How does a small protein grip a surface that is part greasy, part charged and part exposed backbone? The site here, a helix beside a β-strand, asks a binder to cover nonpolar side chains while supplying partners for the polar groups among them. The target is an AsnC family transcriptional regulator from a Marinimicrobia bacterium.

Target sequence: MLDKKDIKLLELLQADGRMTAKDAAEQVDMSIPATAERIKKLVETGHIHDFRAVVDPKKAGYDVTSFILVVMASSDYYEEFVSHAEESDEILECHSITGEGSHILKVRLRDTSELEGLLRKVQSWEGIVRTHTMVVMTTFKEKTQLVVEE

The starting minibinder, 91 residues long: GPVVILPLDDENVEAIPDETARRLSRQFMKDIEEERKSYQKQGYRIKSVRKEMWMEGKNLYAFAIITMTDKDGENALIVMNMFKITGVKQN

All structures and all effects on binding described here come from computation, not from experiment. Each mutant is compared with the reference, the best design up to that point. Mutations always refer to the binder.

## Position 83

The binder's third strand pairs with the target's strand, and from it Phe83 rests against target Val129 and Arg130. Does p.Phe83Leu, which removes the aromatic ring, make a difference?

The predicted effect is neutral, so the starting design stays the reference. Leucine keeps the Val129 contact and loses Arg130, suggesting that the ring adds little.

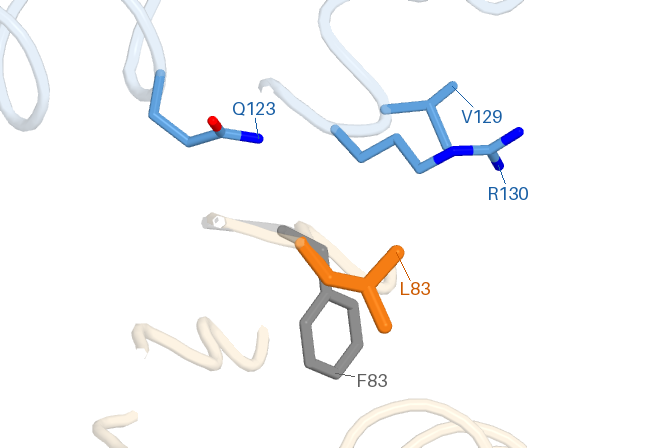
The site of p.Phe83Leu with target Gln123, Val129 and Arg130, showing the old side chain in gray, the new in orange and target residues in blue. Each close-up shows one of several predicted models, with close polar atoms joined by dashes; the text follows the consensus of the predictions, so the two can differ.

## Positions 35 and 65

Binder Glu35, in a helix, only grazes target His132, while Ile65, in the second strand, just reaches target Glu116. What comes of p.Glu35Thr+p.Ile65Phe?

The pair is expected to hurt badly and is dropped. No reliable binding arrangement emerges. A bulky ring might crowd Glu116, or threonine might unsettle the helix, but the two mutations cannot be judged separately.

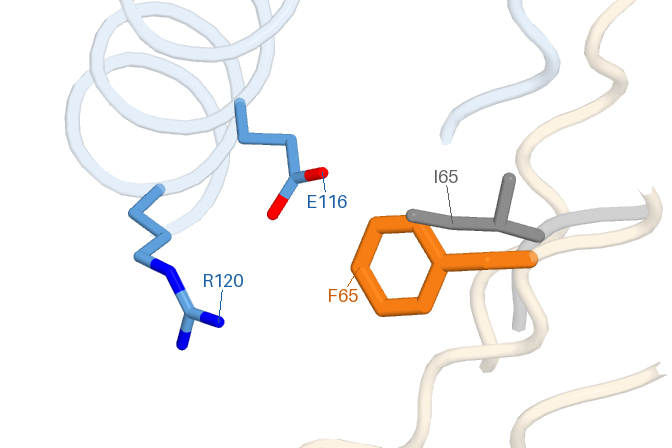
The p.Ile65Phe mutation, laid onto the earlier design's pose, with target Glu116 and Arg120.

## Position 75

Asn75 sits in a binder loop against target Met137. How does p.Asn75Leu, similar in size but nonpolar, fare?

It is expected to help, and this mutant becomes the reference. Leu75 also lies against Met137, and its hydrocarbon probably suits methionine better than an amide that needs hydrogen bonds. Elsewhere, binder Leu77 loses its Met137 contact, and binder Arg50 is no longer close to the like charge of target Arg120.

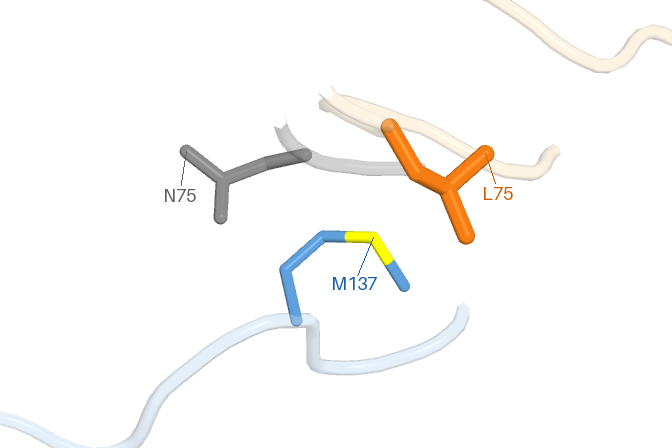
The p.Asn75Leu mutation beside target Met137.

## Positions 61 and 82

Binder Tyr61 leans on target Gln123. Binder Met82 nestles against target Leu119, Arg120 and Gln123, and its backbone hydrogen-bonds to Thr131. What happens with the larger side chains of p.Tyr61Trp+p.Met82Trp?

The predicted effect is strongly negative, and neither is kept. The complex can no longer be modelled with confidence. Two rigid double rings may be too much for this stretch of the target helix, though either alone could be responsible.

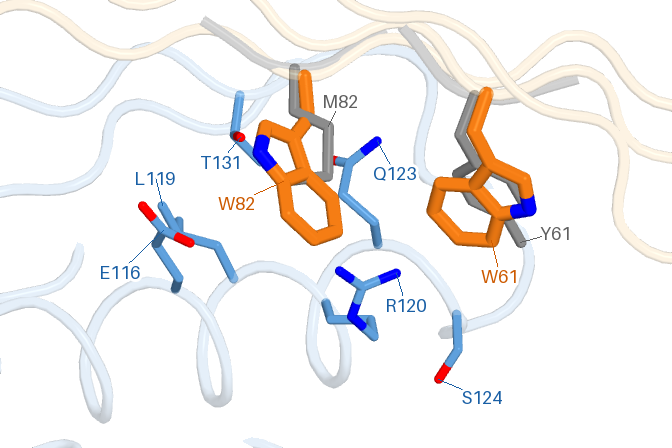
The p.Tyr61Trp+p.Met82Trp mutations with target Glu116, Leu119, Arg120, Gln123, Ser124 and Thr131.

## Position 80

Binder Met80 contacts target Leu115, Glu116 and Leu119, with a backbone hydrogen bond to Thr133. What does p.Met80Glu do, bringing a charge on a side chain of similar length?

This mutation is expected to hurt severely and is discarded. The mutant finds no dependable placement on the target. Glutamate would probably have to shed water against two leucines while sitting near Glu116, another negative charge.

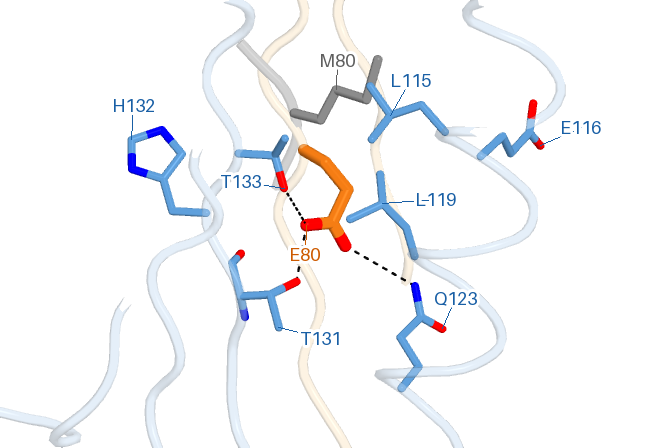
The p.Met80Glu mutation with target Leu115, Glu116, Leu119, Gln123 and Thr131 through Thr133.

## Positions 63 and 83

Binder Phe63 lies against target Glu116, and Phe83 against Val129 and Arg130. How does p.Phe63Met+p.Phe83Met, with two flexible chains replacing rings, compare?

Predicted binding hardly moves, and the reference stands. Met63 still meets Glu116, while Met83 keeps only Arg130. Binder Asp31 gains a salt bridge to Arg130 and Tyr61 reaches target Ser124, but Met80 loses Glu116. Neither ring seems essential, although gains and losses may cancel.

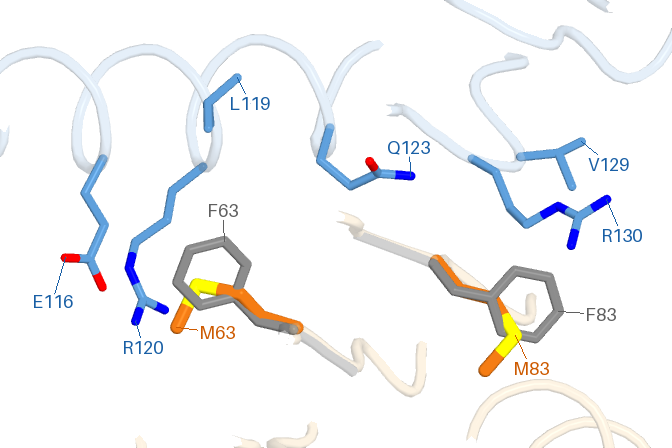
The p.Phe63Met+p.Phe83Met mutations with target Glu116, Leu119, Arg120, Gln123, Val129 and Arg130.

## Position 83 alongside Leu75

Phe83 still covers target Val129 and Arg130. Does p.Phe83Leu behave differently now that the binder carries Leu75?

It is expected neither to help nor to hurt, and is not retained. Leucine again contacts only Val129, consistent with a tolerant position.

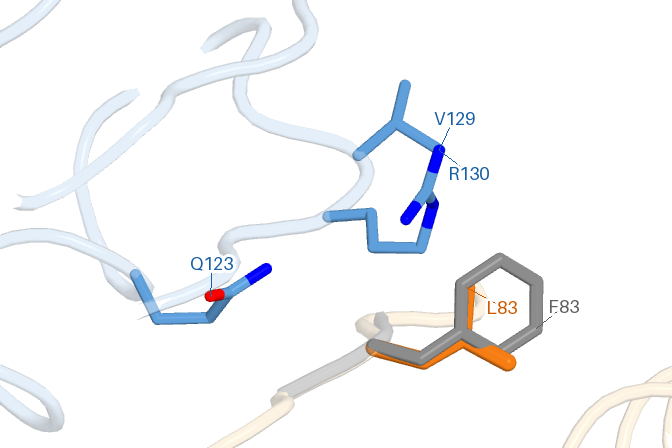
The p.Phe83Leu mutation with target Gln123, Val129 and Arg130.

## Positions 81 and 83

In the reference, binder Asn81 rests on target His132, near Phe83 on Val129 and Arg130. What follows from p.Asn81Asp+p.Phe83Leu?

The predicted effect is negligible, leaving the reference unchanged. Asp81 adds a hydrogen bond to His132, while Leu83 only brushes Gln123, Val129 and Arg130. The new bond may merely replace one to water, or be offset by looser packing.

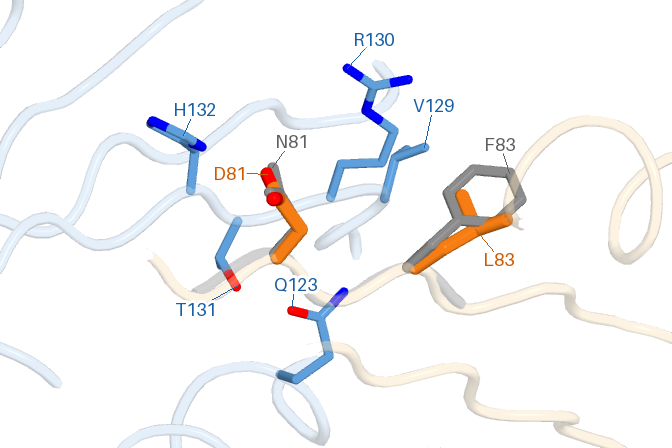
The p.Asn81Asp+p.Phe83Leu mutations with target Gln123 and Val129 through His132.

## Position 65

Binder Ile65 now sits against target Glu116. How does p.Ile65Lys change matters?

The predicted effect is positive, and Lys65 joins Leu75 in the reference. Lysine forms a salt bridge with Glu116, probably serving the carboxylate better than a hydrocarbon can. Binder Met80 also trades its Glu116 contact for one with target Thr133.

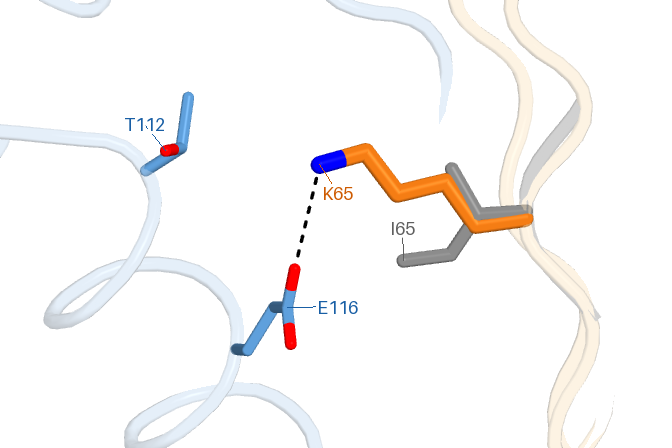
The p.Ile65Lys mutation with target Thr112 and Glu116.

## Positions 77 and 83

Binder Leu77, in the third strand, makes only glancing contact with target Met134, while Phe83 remains on Val129 and Arg130. What does shrinking both through p.Leu77Gly+p.Phe83Leu achieve?

Together they are expected to help, and both enter the reference. Gly77 skims target Met137, and Leu83 holds both Val129 and Arg130. Binder Asp31 forms a salt bridge with Arg130, and Met80 regains Glu116.

Glycine may let the strand settle differently. However, Leu83 alone was neutral in earlier backgrounds and Gly77 is never tested alone, so the credit stays with the pair.

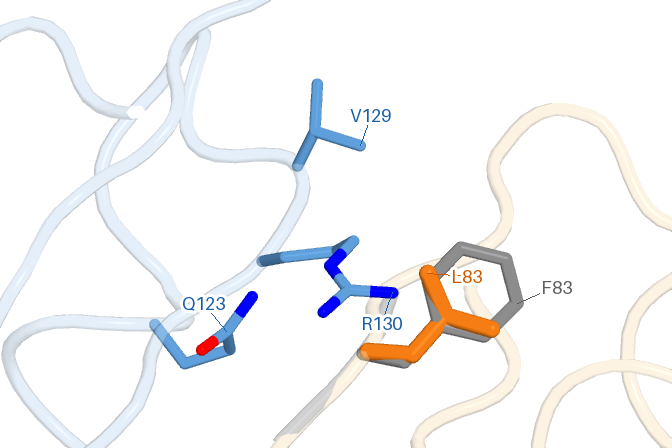
The p.Phe83Leu mutation with target Gln123, Val129 and Arg130.

## Position 78

Binder Ile78 meets target Val135 through both side-chain packing and a backbone hydrogen bond. Does p.Ile78Val, one carbon smaller, matter?

Essentially no change is predicted, and Ile78 stays. Valine, likewise branched and well suited to strands, preserves both interactions. The salt bridge from binder Asp31 to target Arg130 disappears, suggesting that it contributes little.

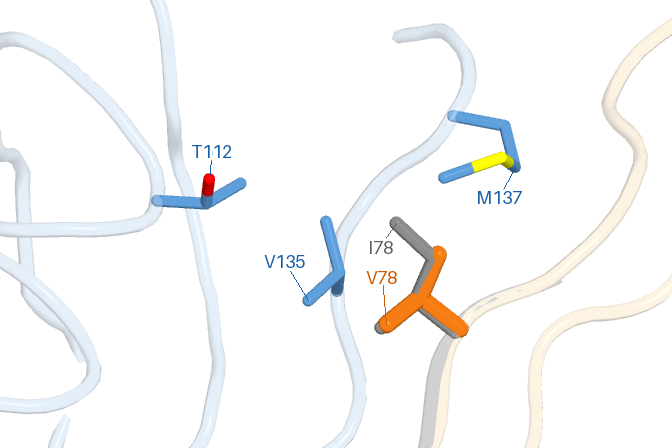
The p.Ile78Val mutation with target Thr112, Val135 and Met137.

## Position 6

Leu6 lies in a binder loop with no lasting target contact. Is the added charge of p.Leu6Lys felt at the interface?

The predicted effect is about nil, so the reference holds. Lysine finds no steady partner on the target either, which probably explains the indifference.

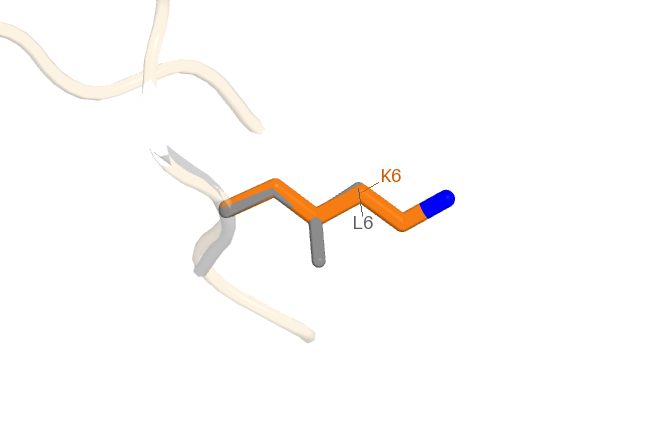
The p.Leu6Lys mutation, with no target residue near enough to draw.

## Position 81

Binder Asn81 still lies on target His132. What does the hydroxyl of p.Asn81Thr bring?

Predicted binding stays level, and the mutation is set aside. Thr81 contacts target Arg130 and hydrogen-bonds to His132, but binder Glu35 loses its own bond to that histidine. One partner apparently just replaces another.

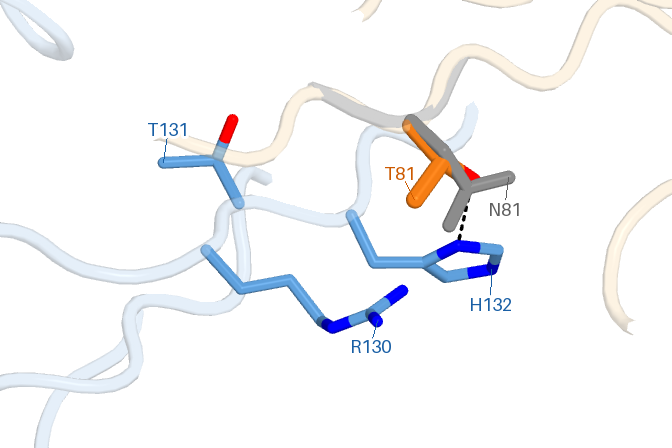
The p.Asn81Thr mutation with target Arg130, Thr131 and His132.

## Position 78 revisited

Ile78 continues to pack against target Val135 and pair with its backbone. What happens when p.Ile78Trp enlarges the side chain?

The mutation is expected to hurt, and the reference keeps isoleucine. Tryptophan touches target Thr112 as well as Val135, but the backbone hydrogen bond is gone. Its bulk probably pries the strands apart, costing more than the extra contact returns.

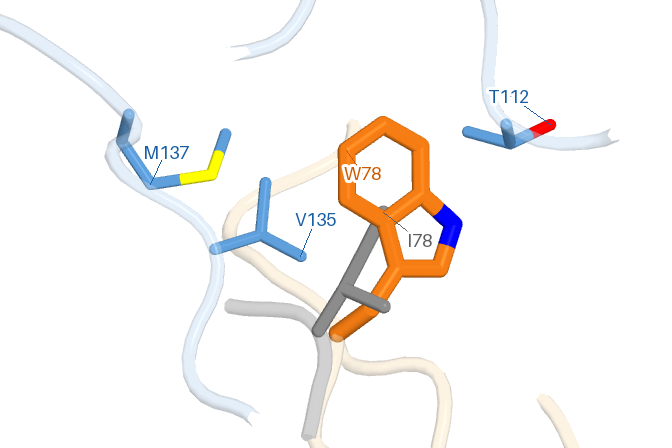
The p.Ile78Trp mutation with target Thr112, Val135 and Met137.

## Position 26

Arg26, in a binder helix, has no persistent contact with the target. Does p.Arg26Lys shift anything?

No appreciable effect is predicted, and Arg26 remains. Lysine keeps the charge and also lacks a steady target contact, so the interface presumably sees little difference.

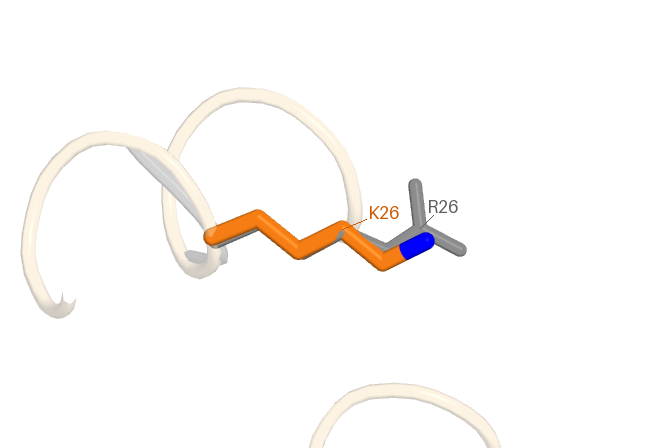
The p.Arg26Lys mutation, with no target residue close enough to show.

## What the target asks of a binder

The best design carries p.Ile65Lys+p.Asn75Leu+p.Leu77Gly+p.Phe83Leu. Its interface is confidently modelled, and its predicted binding is far better than the starting design's.

Final sequence: GPVVILPLDDENVEAIPDETARRLSRQFMKDIEEERKSYQKQGYRIKSVRKEMWMEGKNLYAFAKITMTDKDGELAGIVMNMLKITGVKQN

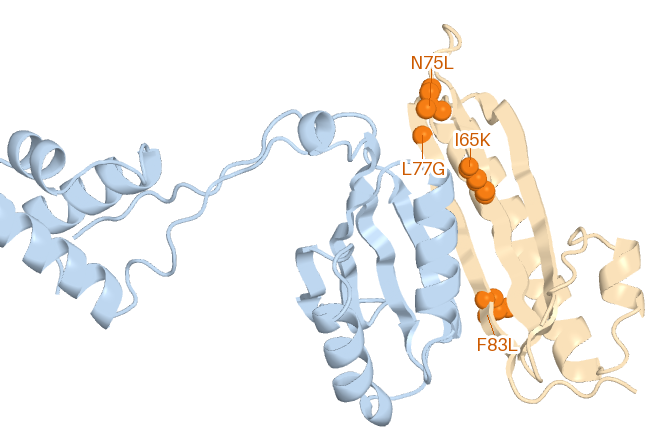
The whole final complex, with the target pale blue, the binder pale orange and side chains that differ from the start as orange spheres.

The predictions favor a binder built around strand pairing, with the backbones of binder residues 78, 80, 82 and 84 bonded to target Val135, Thr133, Thr131 and Val129. Along that strand, they favor compact isoleucine or valine at 78, and nonpolar methionines at 80 and 82 to cover the target helix around Leu119.

Around this core, they favor leucine at binder position 75 against target Met137, and lysine at 65 joining binder Arg50 opposite target Glu116. Gly77 is supported only together with Leu83. Position 81 accepts small polar residues, and 83 accepts several nonpolar ones.

The predictions argue against a negative charge at 80, tryptophan at 78, and the combinations Trp61 with Trp82 and Thr35 with Phe65. An added contact appears to be a poor trade if it breaks the backbone pairing.